# Substitutions in a minibinder against a Megasphaera SIMPL domain-containing protein

The target sequence, possibly a single domain of the protein: MGKFTIRGKASMNCTYDMVTLEIEFYKDGNTANTAMDAVLTQCESFLSYLDSQGVPIDQIAMEQDEVERHYDEDNEEYYYTASRKIVIRMSFDMPFINMILDHVRQQNYDIAIESSYKLSNEREIHDELIKQAVANSKHRAEAIAATVGKKIIGIKSVSMNNYSEDSIRYCDMLAPDSLRYEKPKSLDLSNQLAANSTTESESVDVEWIID

The starting minibinder, 69 residues long: MILEYSFHIRIKKADGSVKEIDANDIAGSGYPLINVLYFQKDLKYRALEDYPDAEEVTVDLLGIKERPN

Predicted complex (target, then binder):
Amino acid sequence: MGKFTIRGKASMNCTYDMVTLEIEFYKDGNTANTAMDAVLTQCESFLSYLDSQGVPIDQIAMEQDEVERHYDEDNEEYYYTASRKIVIRMSFDMPFINMILDHVRQQNYDIAIESSYKLSNEREIHDELIKQAVANSKHRAEAIAATVGKKIIGIKSVSMNNYSEDSIRYCDMLAPDSLRYEKPKSLDLSNQLAANSTTESESVDVEWIID
Amino acid sequence: MILEYSFHIRIKKADGSVKEIDANDIAGSGYPLINVLYFQKDLKYRALEDYPDAEEVTVDLLGIKERPN
Repeated sequence: MGKFTIRGKASMNCTYDMVTLEIEFYKDGNTANTAMDAVLTQCESFLSYLDSQGVPIDQIAMEQDEVERHYDEDNEEYYYTASRKIVIRMSFDMPFINMILDHVRQQNYDIAIESSYKLSNEREIHDELIKQAVANSKHRAEAIAATVGKKIIGIKSVSMNNYSEDSIRYCDMLAPDSLRYEKPKSLDLSNQLAANSTTESESVDVEWIID
Repeated sequence: MILEYSFHIRIKKADGSVKEIDANDIAGSGYPLINVLYFQKDLKYRALEDYPDAEEVTVDLLGIKERPN
């Protein structure tokens, strides 16, 4: 009774179907309270707009405000910058996203926007890729066993070697950012459609038993 | 409908010590996320009044639940 290990691999091209839109509002003020009140006013206006458009509350997350003091060397005085982040999770719907961005432009909010993409069925995709990776390993193992006049009779172990995928997803969330800028004058998400594809993959090491 | 908003307040002082307080607020009207904006503002200002040596104050929303009258 023999054994050997064969790595199996599988991949597929996927199109992201979910967007997380992070909108960070900024305002300056002569005092921390003045800056924070100005940010609150912008956030209240924007939340009222989202409510008017029927955006469900469970798609919106709101972070607490922050304030930082800065020194203006030219005027030799301190000023404060307050910020607050509002996060919207939505389907990838360009007309709706553009409507939000047009409203932001019309209101002349002081914002920074970031986006990130997700697969709503990521778990199912990876479950299927694992099955395909094991099948890939099995096919190769069967060819080897047949060459020496033996058959696959079982699996001794399966080792997932998908550790680097979490690192890749982290880098992907930080690297592409066609919506990132400090103050919007014109926002165009049309390039997002071309950039919203990814290759998902799984790799497994399977230790086969032959006889 | 009367909603109860639960918050966790964290006050970090310059000496590195941390004070943690749970608080609740109630509203019978208004958009819940806007109510959160104003509750967080009020709680933060009250914390700074009570702890004027605070270096950092955070007010995290823990949850919103319906309250019987």

The site combined a helical surface with neighbouring strands. On the target, hydrophobic Leu40, Leu47, Ile57, Ile60 and Met62 lay among charged residues, including Asp37, Glu44, Asp65 and Arg84. The binder laid its first helix across this surface and brought its third strand alongside target Gln64.

All structures and changes in binding described here came from computation, and none was checked by experiment. Each mutant was built from, and compared with, the incumbent, meaning the best design up to that point.

## L33F + Y38S

We began in the binder helix, where Leu33 nestled against target Leu47, Ile57 and Ile60, while Tyr38 touched target Leu40 and hydrogen-bonded to Glu44. The mutant ranked far lower, and it could not be placed reliably on the target. Phenylalanine may have crowded the hydrophobic patch, or serine may have been too short to do the tyrosine's job.

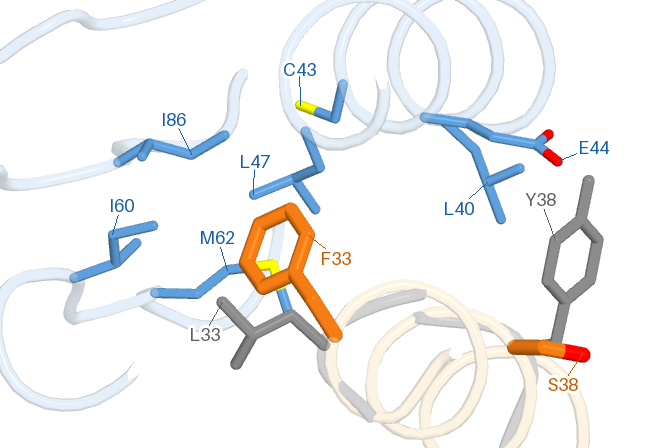
L33F + Y38S overlaid on the incumbent's pose, with old side chains gray, new ones orange and target residues, including Leu40, Glu44, Leu47 and Ile60, blue. Each close-up shows one of several predicted models, with close polar atoms joined by dashes; the text counts only contacts that most of the models share.

## Y31N + I34Y

Binder Tyr31, in the loop before the helix, rested on target Asp51 and Ile57, and helical Ile34 met target Glu44, Leu47 and Ser48. With both replaced, predicted affinity fell sharply. No trustworthy arrangement emerged, perhaps because asparagine covered too little surface or the new tyrosine needed too much room.

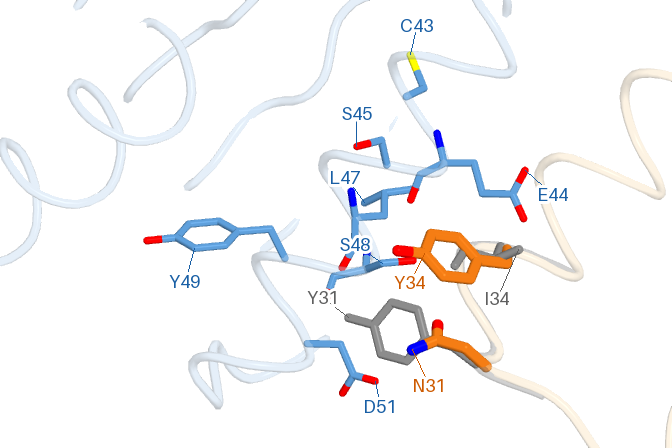
Y31N + I34Y on the incumbent's pose, near target Glu44, Leu47, Ser48 and Asp51.

## I34V + Q40G

This mutant trimmed binder Ile34 beside target Glu44 and removed the side chain of helical Gln40, a hydrogen-bond partner of target Arg84. Predicted binding was much weaker, and the binder's position became uncertain. Glycine tends to destabilize helices and could not have kept that bond, although the smaller valine may also have contributed.

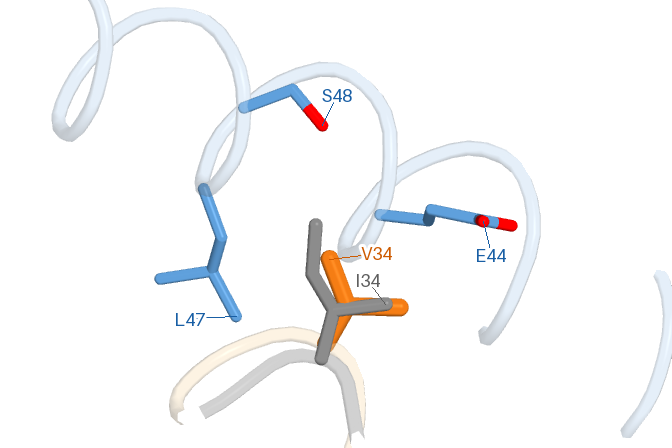
I34V beside target Glu44, Leu47 and Ser48.

## L33Y + K41N

Here the substitutions fell on binder Leu33, in its hydrophobic patch, and Lys41, which formed a salt bridge with target Asp37 and leaned on Leu40. The predicted effect was strongly negative. With no dependable complex to inspect, a buried tyrosine hydroxyl and a lost charge pair were only plausible explanations.

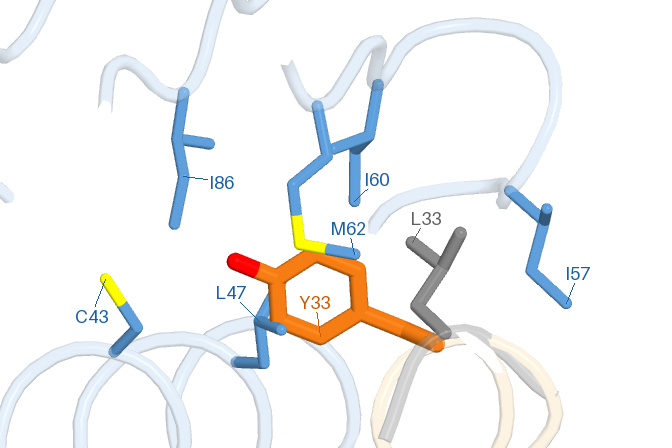
L33Y on the incumbent's pose, among target Leu47, Ile57, Ile60 and Met62.

## D25R + Y31P

Asp25, on the binder's second strand, had no lasting contact with the target, whereas Tyr31 lay against target Asp51 and Ile57. This mutant ranked lower. Arg25 found no steady partner either, and Pro31 touched target Asp51 but not Ile57. Losing that hydrophobic contact was a likely cost, though the charge reversal could have acted indirectly.

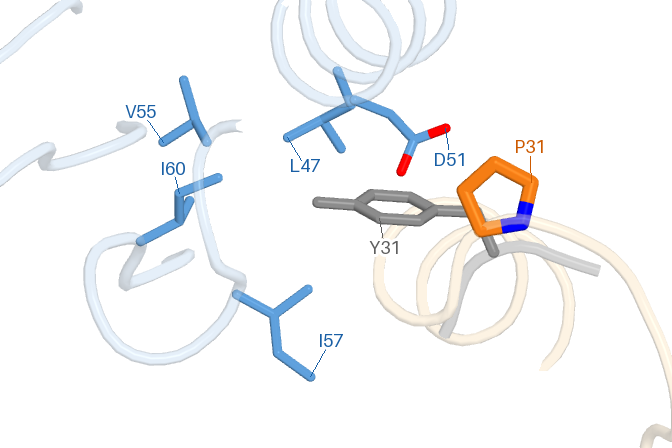
Y31P near target Leu47, Asp51 and Ile57.

## Y31P + L37P

The same loop substitution was paired with proline at binder Leu37, which reached target Cys43, Glu44, Leu47, Met62 and Arg84. The modelled interaction got far weaker, with no clear binding geometry. Proline lacks the backbone NH needed within a helix, so it probably distorted the helix while removing a central side chain.

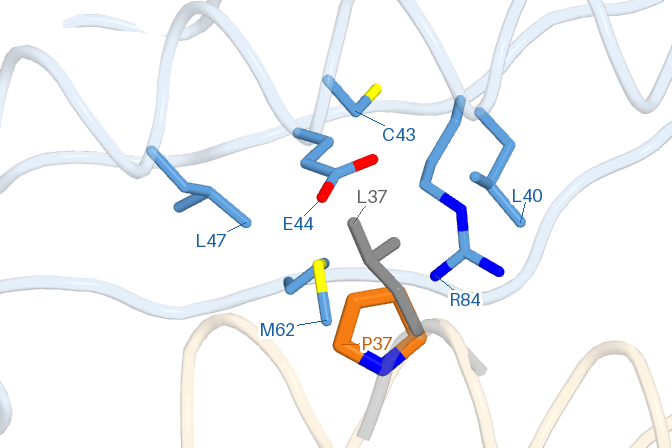
L37P on the incumbent's pose, facing target Cys43, Leu47, Met62 and Arg84.

## L33M + L37F

Both of these binder leucines touched target Leu47, and both replacements preserved their hydrophobic character. Predicted affinity dropped steeply, and the new contacts could not be established. The patch apparently cared about shape as well as hydrophobicity, with either the flexible methionine or the broad ring fitting poorly.

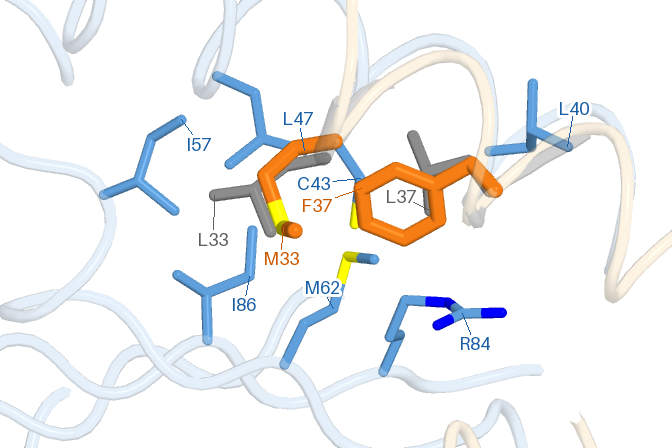
L33M + L37F on the incumbent's pose, against target Leu40, Leu47, Ile57 and Met62.

## Y38K + K41S

Binder Tyr38 and Lys41 both lay against target Leu40, while their polar ends engaged target Glu44 and Asp37, respectively. Replacing them made predicted binding much weaker and left the docking unresolved. Lys38 might in principle have paired with the glutamate, but that presumably could not offset the loss of the ring and the shortening at position 41.

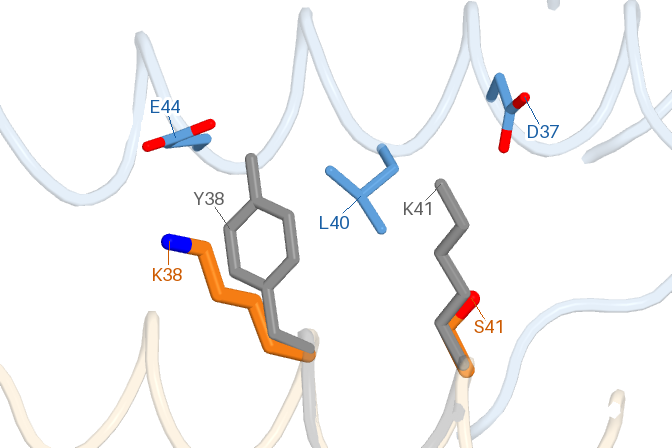
Y38K + K41S on the incumbent's pose, beside target Asp37, Leu40 and Glu44.

## I34T + D60L

One substitution made binder Ile34 more polar next to target Leu47; the other replaced third-strand Asp60, which hydrogen-bonded to target Gln64. The mutant ranked far below the incumbent and had no reliable placement. Threonine may have weakened the packing, and leucine's side chain could not accept a hydrogen bond.

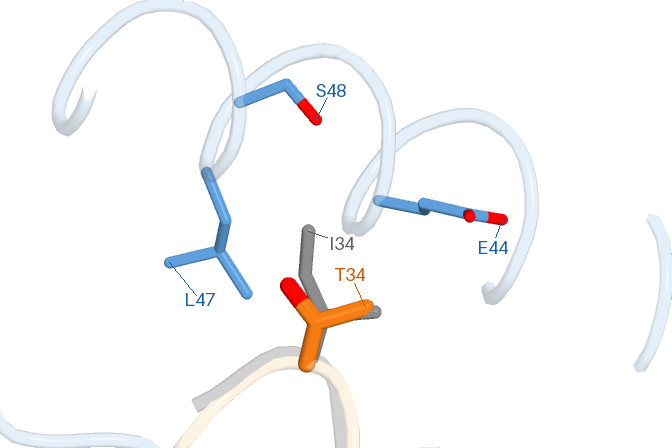
I34T on the incumbent's pose, near target Glu44, Leu47 and Ser48.

## Y31W + K41M

Next came a larger ring for binder Tyr31, over target Asp51 and Ile57, and a neutral chain for Lys41, the partner of target Asp37. The predicted effect was large and negative. No convincing complex was available to distinguish tryptophan's bulk from the missing charge as the cause. The starting design remained the incumbent.

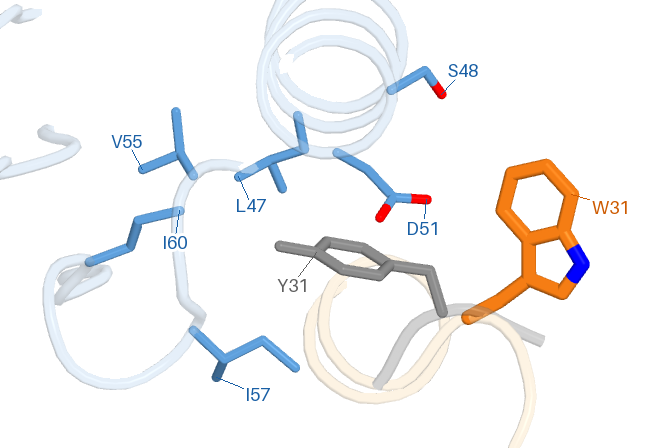
Y31W on the incumbent's pose, near target Leu47, Asp51 and Ile57.

## K44N + L48F

Farther along the binder helix, Lys44 formed a salt bridge with target Asp65, and Leu48 had no steady partner. Predicted affinity rose sharply, and this mutant became the incumbent.

Phe48 settled against target Ala32, Val67 and Tyr80, while Asn44 touched target Met36 and hydrogen-bonded to Asp65. Binder Asp53 and Glu55 gained backbone hydrogen bonds with target Arg69. In exchange, binder Ile34 lost target Leu47 and Ser48, and binder Val59 lost its bond to target Gln64. The ring plausibly anchored this end of the interface by filling space that leucine could not, although the substitutions were not tested separately.

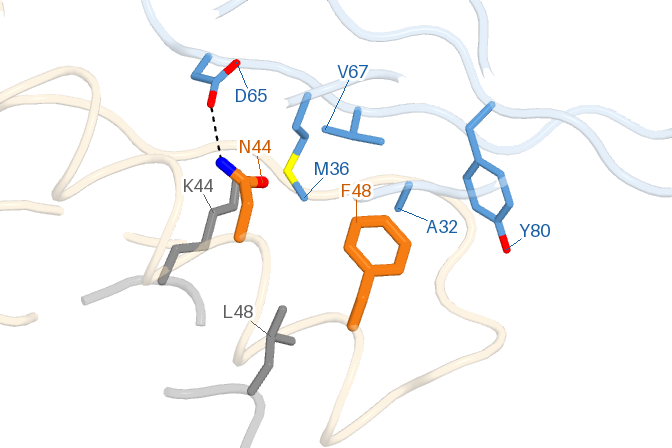
K44N + L48F with target Ala32, Met36, Asp65, Val67 and Tyr80.

## E56K + T58S

On the new incumbent's third strand, Glu56 sat close to the like charges of target Glu66 and Glu68, and Thr58 touched target Gln64 and Glu66. The mutant ranked higher, so both substitutions were carried forward. Lys56 still lay against both glutamates and now formed a salt bridge with target Glu66, while Ser58 kept the threonine's neighbours. Turning repulsion into attraction was the likeliest explanation.

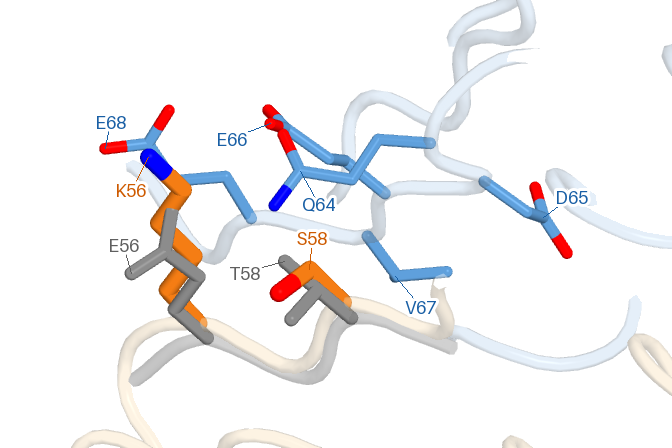
E56K + T58S alongside target Gln64, Glu66 and Glu68.

## N44K + A54L

This mutant put lysine back in place of binder Asn44, which touched target Met36 and Asp65, and enlarged loop residue Ala54, which only grazed target Arg69. The modelled interaction got stronger, and the mutant took over as incumbent.

Lys44 regained its salt bridge to target Asp65 and stretched along Met36 and Val67, despite the nearby positive charge of target Arg84. Leu54 remained peripheral. Binder Tyr45 also gained contacts with target Met36 and Asp37, and binder Val57 with target Val67, while Leu33 lost target Met62. The contacts pointed to lysine's reach and charge, without excluding a role for the leucine.

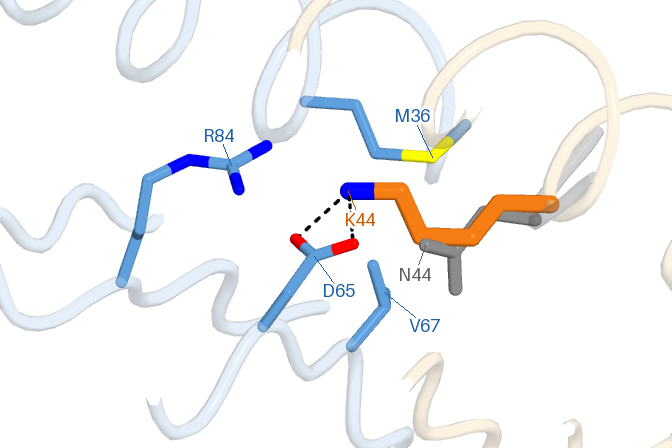
N44K among target Met36, Asp65, Val67 and Arg84.

## Q40R + L54R

Arginine replaced both binder Gln40, which touched target Asp65 and hydrogen-bonded to Arg84, and binder Leu54, at the fringe of target Arg69. Predicted binding was far weaker, and the complex became ill-defined. Each new positive charge had been placed near a target arginine, making repulsion a reasonable suspect.

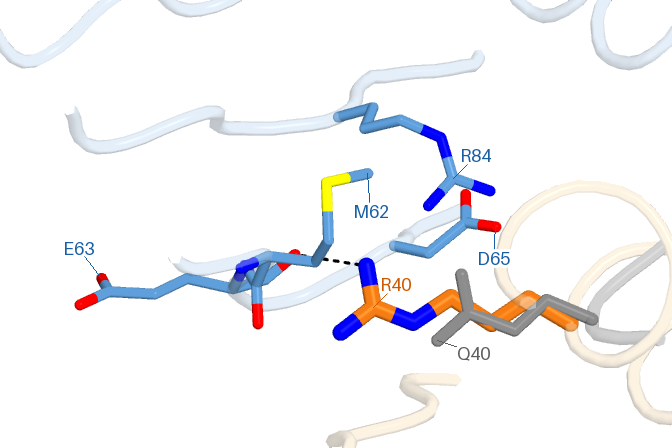
Q40R near target Met62, Asp65 and Arg84.

## I34V + L37R

In this incumbent, Ile34 touched only target Glu44, while Leu37 sat among target Leu40, Cys43, Glu44, Leu47, Met62 and Arg84. Substituting both sent the mutant far down the ranking, with no credible placement. Forcing a charge into a largely hydrophobic pocket probably cost more than shortening the isoleucine, though valine had appeared in another much weaker-ranked mutant.

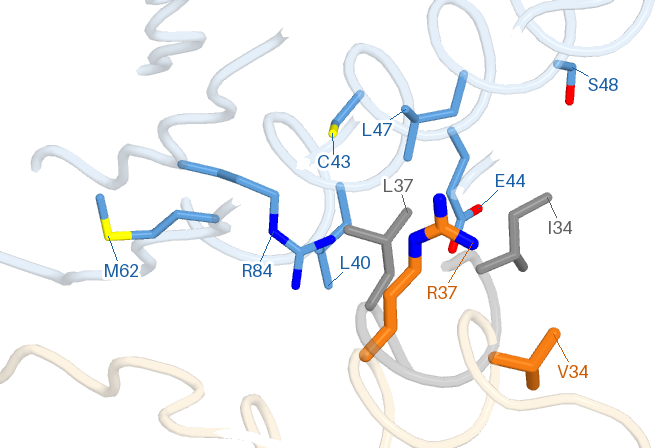
I34V + L37R with target Leu40, Glu44, Leu47, Met62 and Arg84.

## P32I + F48L

Pro32, at the start of the binder helix, touched target Ile57, and Phe48 lay among target Ala32, Met36, Val67 and Tyr80. Predicted affinity fell. Ile32 preserved the proline's contact, but Leu48 reached only target Ala32 and Met36. Binder Tyr31 and Val57 also lost packing, while Leu33 and Ile34 gained some, so either end of the helix could have been responsible.

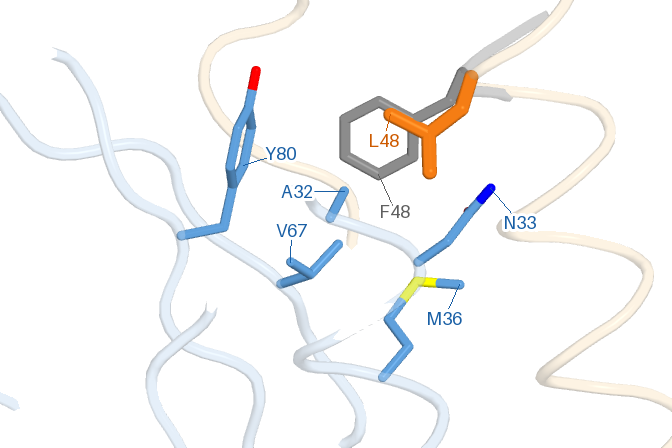
F48L among target Ala32, Met36, Val67 and Tyr80.

## K44Y + F48L

The same replacement of binder Phe48 was combined with tyrosine at Lys44, which lay along target Met36 and Val67 and paired with Asp65. The predicted effect was negative, and the incumbent stayed. Tyr44 kept those neighbours and hydrogen-bonded to target Asp65 and the nearby backbone, but offered no salt bridge. Leu48 touched only target Ala32. This again suggested that the ring at 48 mattered, without isolating it.

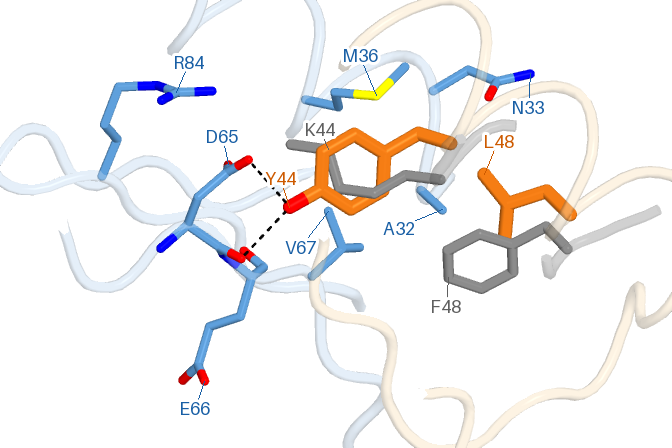
K44Y + F48L near target Ala32, Met36, Asp65, Glu66 and Val67.

## K41Y + D53Q

By now binder Lys41 touched only target Leu40, and loop residue Asp53 made a backbone hydrogen bond to target Arg69. Predicted binding was essentially unchanged, and the substitutions were not kept. Tyr41 added target Met36 and a hydrogen bond to Asp37, but binder Tyr45 lost those very contacts, so one tyrosine seemed simply to take over from the other. Gln53 retained the backbone bond.

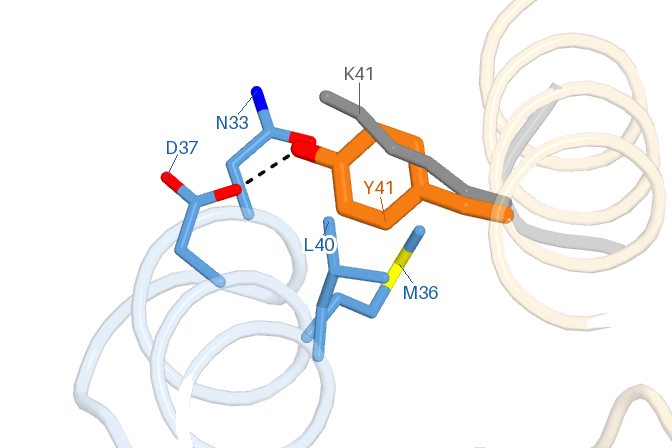
K41Y beside target Asn33, Met36, Asp37 and Leu40.

## L48F + A54L + E56K + T58S

The best design carried these substitutions, with Lys44 restored, and ranked far higher than the start.

Its sequence was: MILEYSFHIRIKKADGSVKEIDANDIAGSGYPLINVLYFQKDLKYRAFEDYPDLEKVSVDLLGIKERPN

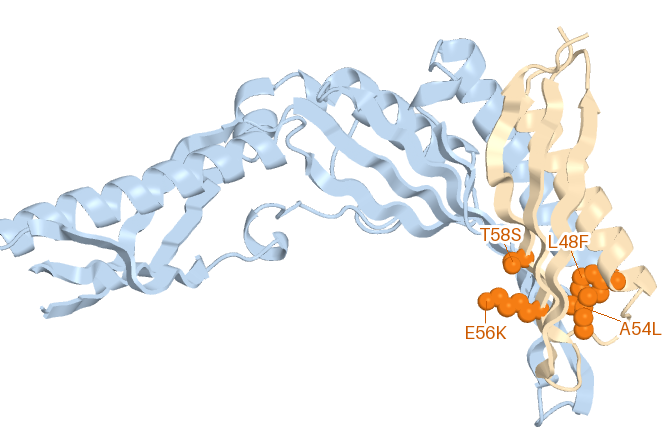
The final complex, with the target pale blue, the binder pale orange and side chains that differed from the start as orange spheres.

## What this target wanted from a binder

The predictions favored a helix with closely fitted hydrophobic anchors. Binder Leu33 and Leu37 covered the patch around target Leu47, flanked by binder Tyr31, Ile34 and Tyr38. Farther along, aromatic Phe48 spanned target Ala32, Met36, Val67 and Tyr80.

Around those anchors, they favored complementary polar groups: binder Tyr38 toward target Glu44, neutral Gln40 toward target Arg84, Lys44 toward target Asp65, and Lys56 toward target Glu66. The binder's third strand added backbone pairing, from Glu55, Val57 and Val59 to target Arg69, Val67 and Asp65. Binder positions 41 and 53 tolerated tyrosine and glutamine together.

They disfavored mutants that reshaped the anchoring leucines or their flanking residues, put proline or glycine mid-helix, shrank Phe48, or set like charges face to face. Because substitutions always came in pairs, each preference at a single position remained an inference.